The target, an HNH endonuclease domain protein: MIWVKLSRFKNYSINELGQVRNDNTGHLKKSYKNKNNGYFTVDLWEDNKSNKVTIHRLLAETFIPNPENKPTVDHADGNRENNDLKNLRWATYSEQNSRFKTNGVRSEKILVTQFEEFRKKRGGGHIGWGNIINKLYFNSISECADYFNCSLSNISLRLEDRNIGRRGITRGFLIEYLNGNRIKHNKM

The starting design, a 67-residue minibinder: SVVMTIIPNDNKSVEEELEFLRWLIRQYSRYVAQLKAEGRPPDDPYLRRAEEILRLLRQIEREIEAQ

This is the structural model for those sequences.
């Protein structure tokens, strides 16, 4: 086992298994699973106070290079109990928020249809939607959100609305699940 | 400076420990190469720390192989 002294907490070391040692006493710190988020957590003393710190964060800070200076640490398999170093990766908030695809749920394919807009000749007011002028296919909600440069939740709202977008970046686009919708709890 | 020690793991073979160590060495070798390609000076704190870690990992690798 490789023991490395923590940079953020002066009197502690961590190994590749996520065990934390108090270097003054030689005792292992007890870790626990946080009920609110499911992360393994340890309480470390620094500056006369106890600090709650996640094991996966300490592991990544110690053992995994962060060349892009990403702010969060993600479990690649979506299992928050799996702190194997090969399962940990530095991630952006956007990458972490796309966990829907990695949380055991299959990604649903997305069809986006762009419609021609008809406007009044005077004043330019909206009359209606015309012919289809483009169709776009995505393998996931996340890919679709990246295309529009918008949030995942924006695409999810469009999918639930089931109408041609009337405002914002999705104006003139109908966004739908390619094979109907979420029928995974279908009675088959 | 980085403080790094090795203690034998009774639940892993020497081959398994070497595989993990070599995986780490590959991660840090790529990171050092990237920092140098960015034109970072030799005294850059991130480059110095990464090079120190890589040196320690390679020393540990040699020590395990010599057993």
């Amino acid at each position: 086992m490789i023991w490395v002294k923590l940079s953020r907490f002066k009197n502690y070391s961590i190994n590749e298994l996520g065990q934390v040692r108090n270097d003054n006493t030689g005792h292992l710190k007890k870790s626990y699973k946080n009920k609110n988020n499911g992360y393994f957590t340890v309480d470390l003393w620094e500056d006369n106070k106890s600090n709650k710190v996640t094991i996966h964060r300490l592991l990544a800070e110690t053992f995994i290079p962060n060349p892009e200076n990403k702010p969060t640490v993600d479990h690649a398999d979506g299992n928050r109990e799996n702190n194997d170093l090969k399962n940990l990766r530095w991630a952006t908030y956007s990458e972490q928020n796309s966990r829907f695809k990695t949380n055991g749920v299959r990604s649903e394919k997305i069809l986006v249809t762009q419609f021609e807009e008809f406007r009044k000749k005077r004043g330019g007011g909206h009359i209606g939607w015309g012919n289809i002028i483009n169709k776009l296919y995505f393998n996931s909600i996340s890919e679709c959100a990246d295309y529009f440069n918008c949030s995942l939740s924006n695409i999810s709202l469009r999918l639930e609305d089931r109408n041609i977008g009337r405002r914002g970046i999705t104006r003139g686009f109908l966004i739908e699940y390619l094979n109907g919708n979420r029928i995974k709890h279908n009675k088959m | 400076s980085v403080v790094m020690t090795i203690i034998p793991n009774d639940n892993k073979s020497v081959e398994e420990e070497l595989e993990f160590l070599r995986w780490l060495i590959r991660q840090y070798s790529r990171y050092v190469a990237q920092l140098k390609a960015e034109g970072r000076p030799p005294d850059d704190p991130y480059l110095r720390r990464a090079e120190e870690i890589l040196r320690l990992l390679r020393q540990i690798e040699r020590e395990i192989e010599a057993q």

All that is said here about structures and binding outcomes comes from computational prediction, and none of it was measured.

The site had two parts. Along the target's N-terminal strand, the binder laid its own first strand, with Val3, Thr5 and Ile7 making backbone hydrogen bonds to target Lys5, Trp3 and Met1, respectively. Binder Met4 rested against target Ile2 and Val4, and binder Asn9, in the following loop, touched target Met1.

The binder's first helix covered the neighboring, largely nonpolar surface. Its Phe20 met target Ile2, Glu16 and Leu85, and its Trp23 lay on target Leu85 and Lys86. Farther along, binder Leu24, Gln27, Tyr28, Tyr31 and Gln34 spread over target Phe63, Pro65 and Pro67. Each mutant was made from, and compared with, the working design, meaning the best sequence up to that point.

The first mutant, Q27Y, came out behind the starting design in the prediction. Tyrosine lay against target Pro65 just as glutamine had. Elsewhere, binder Tyr46 reached target Pro67, but binder Val3 and Tyr28 lost their packing against target Lys5 and Phe63. Accommodating the ring may have shifted the fit of other residues.

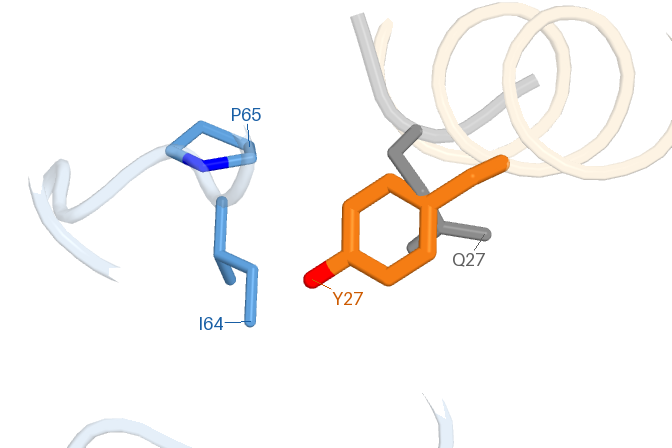
Q27Y beside target Ile64 and Pro65, with the old side chain in gray, the new one in orange and target residues in blue. Only one of the repeated predictions is pictured each time, with dashes for its possible hydrogen bonds; the description keeps to bonds found in a majority of the models.

With T5I, in the binder's strand, predicted binding was much weaker. Threonine had paired through its backbone with target Trp3, whereas the mutant could not be placed reliably on the target. Isoleucine offers the same backbone groups and generally suits strands, so the old contact did not explain the result.

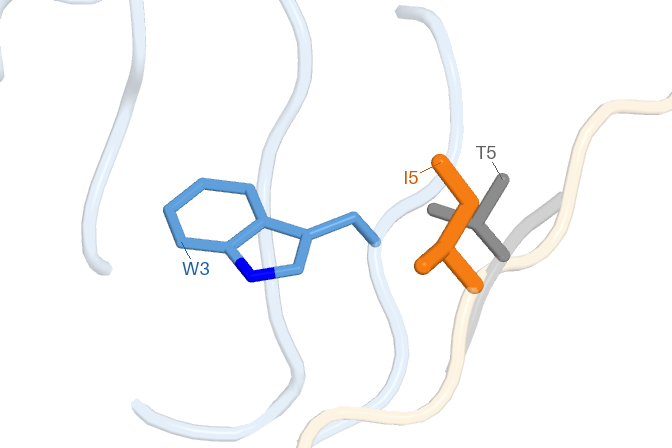
T5I shown with target Trp3.

The helix replacement F20W weakened predicted binding. Phenylalanine had fitted among target Ile2, Glu16 and Leu85, and with tryptophan the binding arrangement became uncertain. The larger double ring may have been a poor match for that space, even though it was still aromatic.

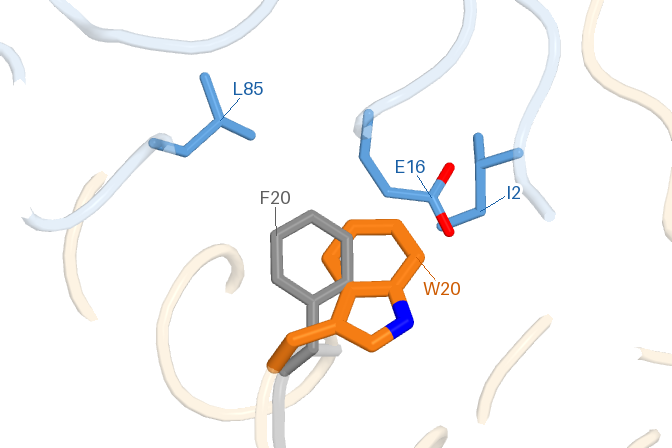
F20W laid onto the earlier design's pose, with target Ile2, Glu16 and Leu85.

One helical turn along, L24V fell far behind in the prediction. Leucine had rested against target Phe63, but the valine mutant gave no trustworthy model of the complex. Valine is shorter and branches close to the backbone, which helices tolerate less well, so either lost reach or a less stable helix could have contributed.

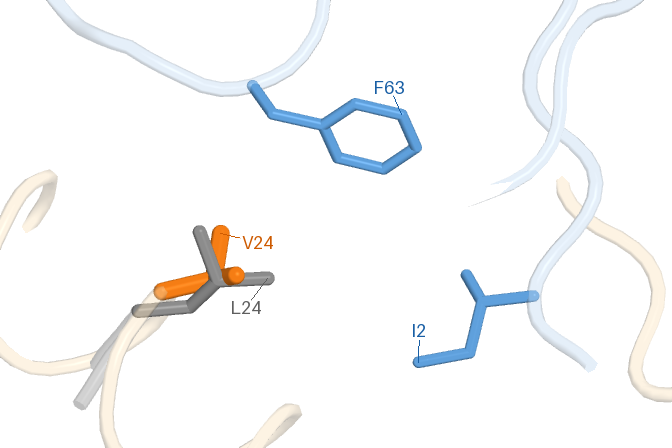
L24V near target Ile2 and Phe63.

V3D left predicted binding about the same, and the working design kept valine. Aspartate preserved both the backbone hydrogen bond and the packing with target Lys5. Opposite charges can attract, but no salt bridge appeared, which suggested that this strand position worked mainly through its backbone.

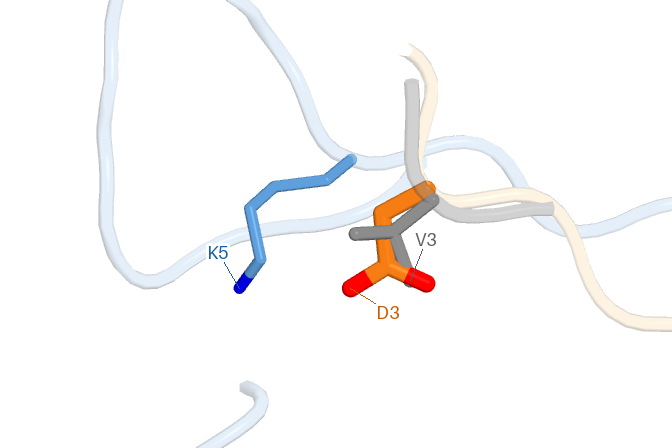
V3D alongside target Lys5.

The mutant F20R was predicted to bind much more weakly. No dependable pose emerged to show what arginine did in place of the ring. A flexible, charged side chain was probably a poor substitute between the nonpolar target residues Ile2 and Leu85, even with the target's acidic Glu16 nearby.

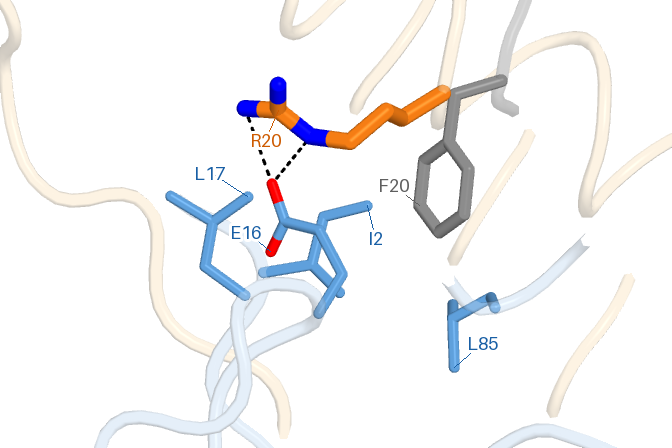
F20R among target Ile2, Glu16, Leu17 and Leu85.

In the loop after the binder's strand, N9F came out far behind in the prediction. Asparagine had touched target Met1, while the mutant's position on the target was unresolved. Asparagine readily adopts the backbone shapes found in turns, so a bulky phenylalanine may have disturbed the loop or crowded its surroundings.

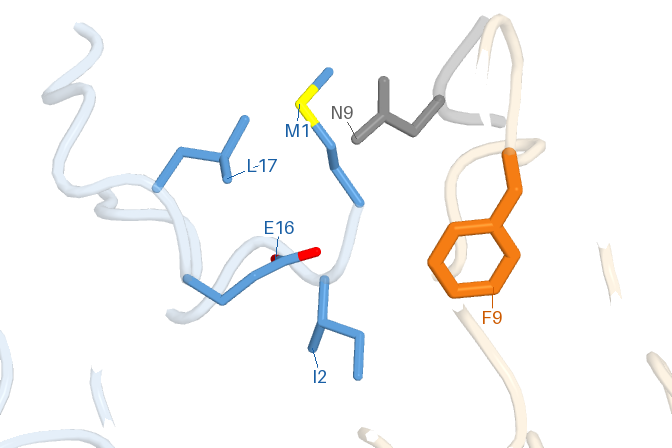
N9F superimposed on the earlier design's pose, with target Met1, Ile2, Glu16 and Leu17.

Predicted binding was weaker for Y31W. From its place on the helix, tyrosine had spanned target Pro65 and Pro67, whereas tryptophan lay on Ile64 and Pro65. Binder Tyr46 picked up target Pro67, but binder Gln27 came away from target Pro65, and binder Val3 lost its packing with target Lys5. The larger ring seemed to rearrange the interface at a net cost.

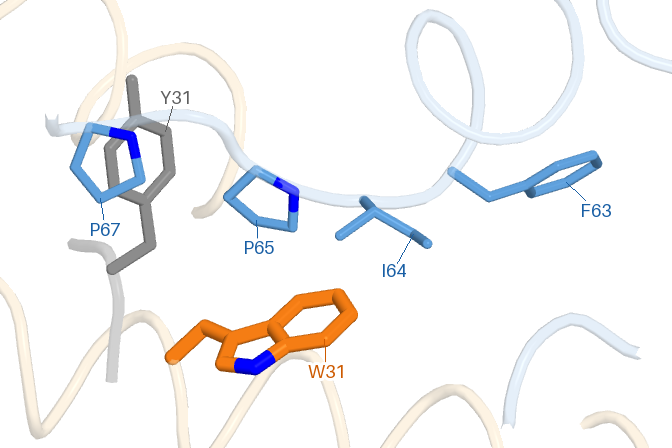
Y31W with target Phe63, Ile64, Pro65 and Pro67.

F20N trailed the working design by a wide margin in the prediction. The mutant had no reliable placement, and a small polar amide would be unlikely to reproduce the ring's packing on target Ile2 and Leu85. Taken with tryptophan and arginine, this suggested that binder position 20 needed both the nonpolar character and the particular size of phenylalanine.

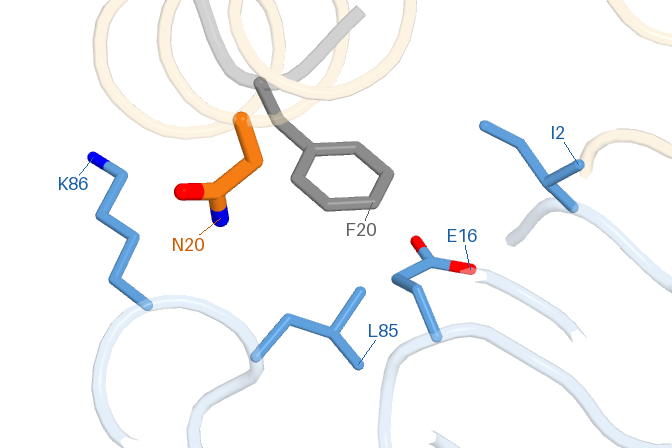
F20N near target Ile2, Glu16, Leu85 and Lys86.

The replacement Y28M, on the same helix, gave weaker predicted binding. Tyrosine had donated a hydrogen bond to the backbone of target Phe63 while its ring lay against Phe63 and Pro65. The mutant complex was too uncertain to read, but methionine has neither a flat ring nor a side-chain donor, and either loss could have mattered.

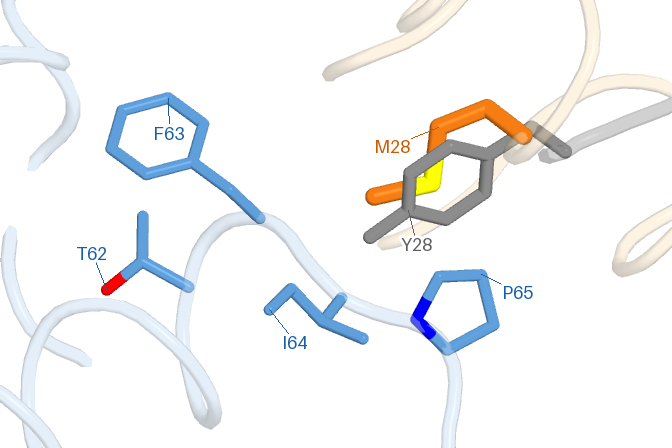
Y28M beside target Thr62, Phe63, Ile64 and Pro65.

Y28W came out far ahead in the prediction and became the working design. Tryptophan, whose ring NH can act as a donor, kept the hydrogen bond to the backbone of target Phe63. It also retained the packing on target Phe63 and Pro65 and extended it to Ile64. The likely advantage was that it covered more nonpolar surface while still satisfying the target's backbone carbonyl.

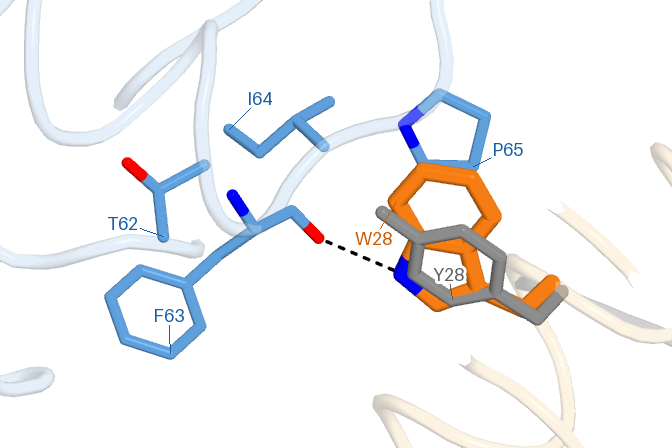
Y28W beside target Thr62, Phe63, Ile64 and Pro65.

Added to the design carrying Trp28, Q27F made predicted binding much weaker. Glutamine had touched target Pro65, while phenylalanine touched both Ile64 and Pro65, and binder Lys12 gained a salt bridge to target Glu16. These added contacts did not account for the outcome. Both aromatic replacements at position 27 had fallen behind, which hinted that a ring suited this spot poorly.

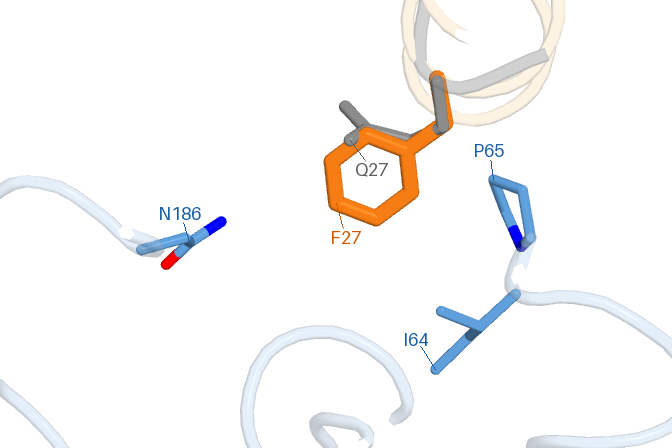
Q27F with target Ile64, Pro65 and Asn186.

In the strand, I6Y strengthened predicted binding and was carried forward alongside Y28W. Like isoleucine, tyrosine only grazed target Met1 and Ile2. The visible difference lay in the helix, where binder Glu17 gained a hydrogen bond to the backbone of target Met1. The benefit may therefore have been indirect, perhaps through a small adjustment in how the binder's strand and helix sat together.

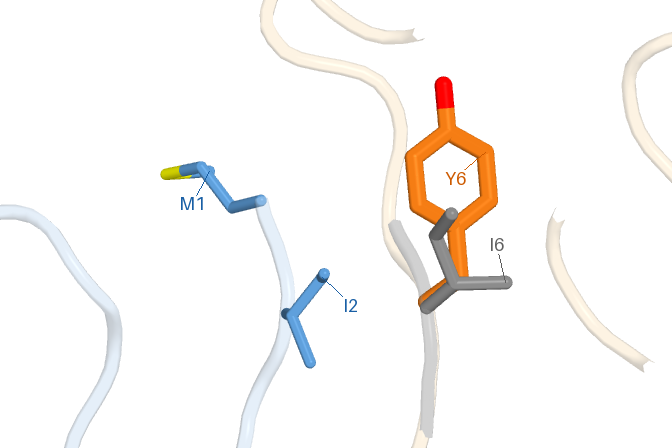
I6Y next to target Met1 and Ile2.

At the same position, Y6L dropped far behind the new working design in the prediction. Leucine also made only marginal contact with target Met1 and Ile2, so the contacts offered no explanation. Tyrosine had now fared better than two aliphatic side chains, which suggested that hydrophobicity alone was not enough.

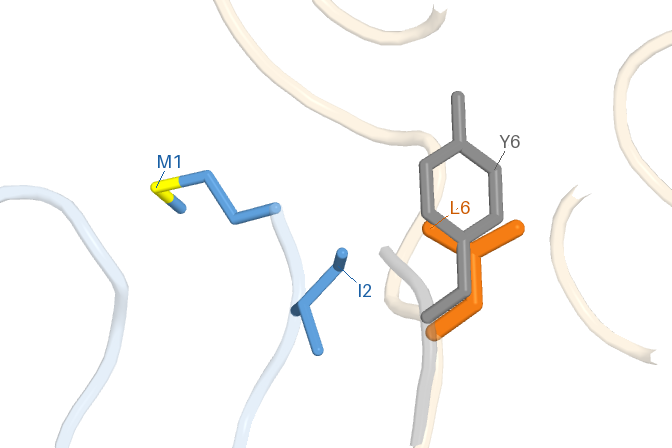
Y6L next to target Met1 and Ile2.

Much weaker predicted binding followed the strand replacement M4S. Methionine had lain against target Ile2 and Val4, whereas serine merely brushed Trp3. The hydrogen bond from binder Glu17 to target Met1 also disappeared. A long nonpolar side chain probably reinforced the strand pairing in a way that short, polar serine could not.

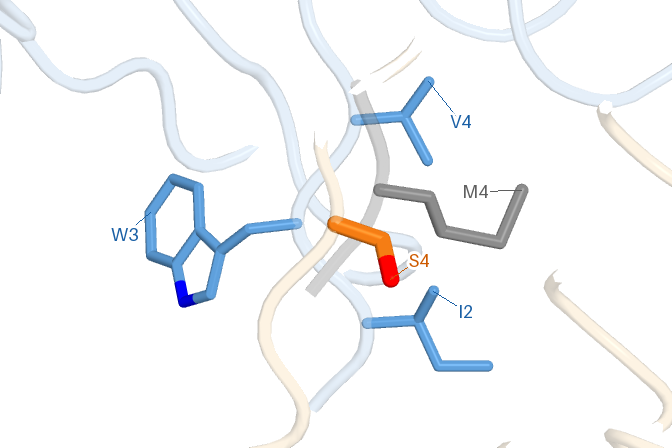
M4S across from target Ile2, Trp3 and Val4.

The mutant W28A came out behind in the prediction. Alanine made no lasting contact with the target, giving up tryptophan's hydrogen bond and its packing across Phe63, Ile64 and Pro65. Binder Gln34 touched target Pro67 again, apparently without making up the loss. This agreed with the methionine result in pointing to a ring with a hydrogen-bond donor at position 28.

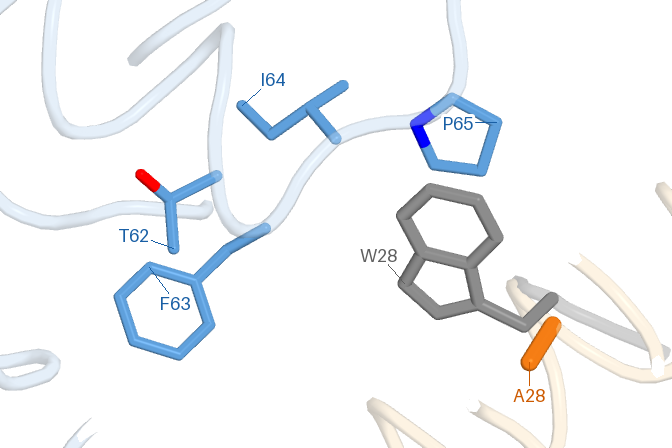
W28A with target Thr62, Phe63, Ile64 and Pro65.

I7M finished roughly level with the working design in the prediction and was not adopted. Methionine kept the backbone hydrogen bond with target Met1 and lay against target Trp3, as isoleucine had. Either nonpolar side chain seemed adequate at this end of the strand.

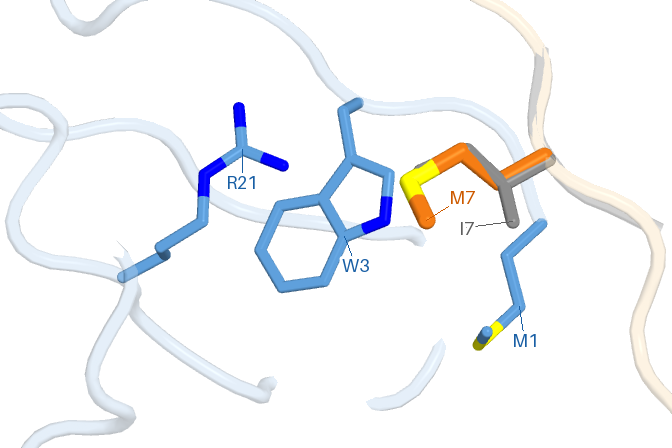
I7M near target Met1, Trp3 and Arg21.

With W23D, predicted binding was essentially unchanged, and tryptophan stayed. The ring had lain on target Leu85 and Lys86, while aspartate found no consistent partner, and binder Leu24 also lost its packing on target Phe63. The contacts did not explain why these losses cost so little. Trp23 may have contributed less than its size implied, and the earlier L24V result may have involved more than a lost contact.

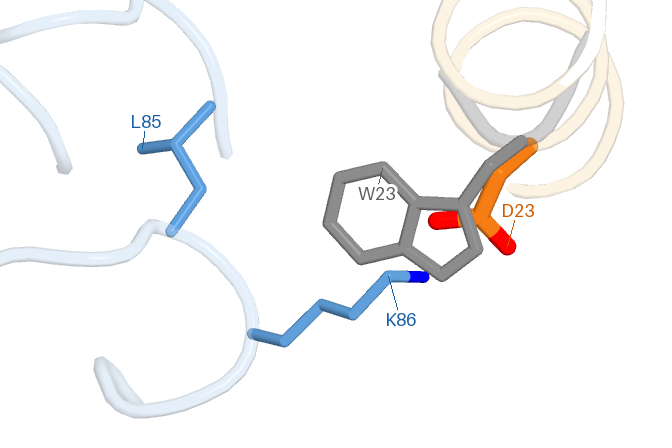
W23D beside target Leu85 and Lys86.

The best design overall carried I6Y and Y28W. It came out far ahead of the start in the prediction, and its interface was modelled with confidence.

Its sequence was: SVVMTYIPNDNKSVEEELEFLRWLIRQWSRYVAQLKAEGRPPDDPYLRRAEEILRLLRQIEREIEAQ

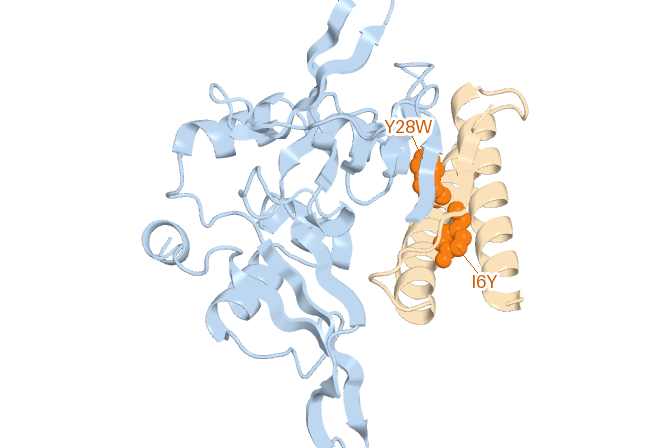
The whole final complex, with the target in pale blue, the binder in pale orange and the side chains changed by I6Y and Y28W as orange spheres.

For this target, the predictions favored a binder that paired a strand with the target's Met1 to Lys5 segment and laid a helix across the adjacent nonpolar surface. On the binder's strand, they favored backbone hydrogen bonds at positions 3, 5 and 7, a long nonpolar methionine at 4, threonine over isoleucine at 5, and tyrosine at 6 despite its slight contact. On the helix, they favored phenylalanine at 20, leucine at 24, glutamine at 27 and tyrosine at 31. The largest predicted gain came from tryptophan at 28, a broad ring that covered target Phe63 to Pro65 while hydrogen bonding to the backbone.

Binder positions 3, 7 and 23 each tolerated the one replacement tried. The predictions disfavored smaller side chains at 4, 24 and 28, a larger, charged or polar residue at 20, aliphatic residues at 6, aromatic rings at 9 and 27, and a bigger ring at 31.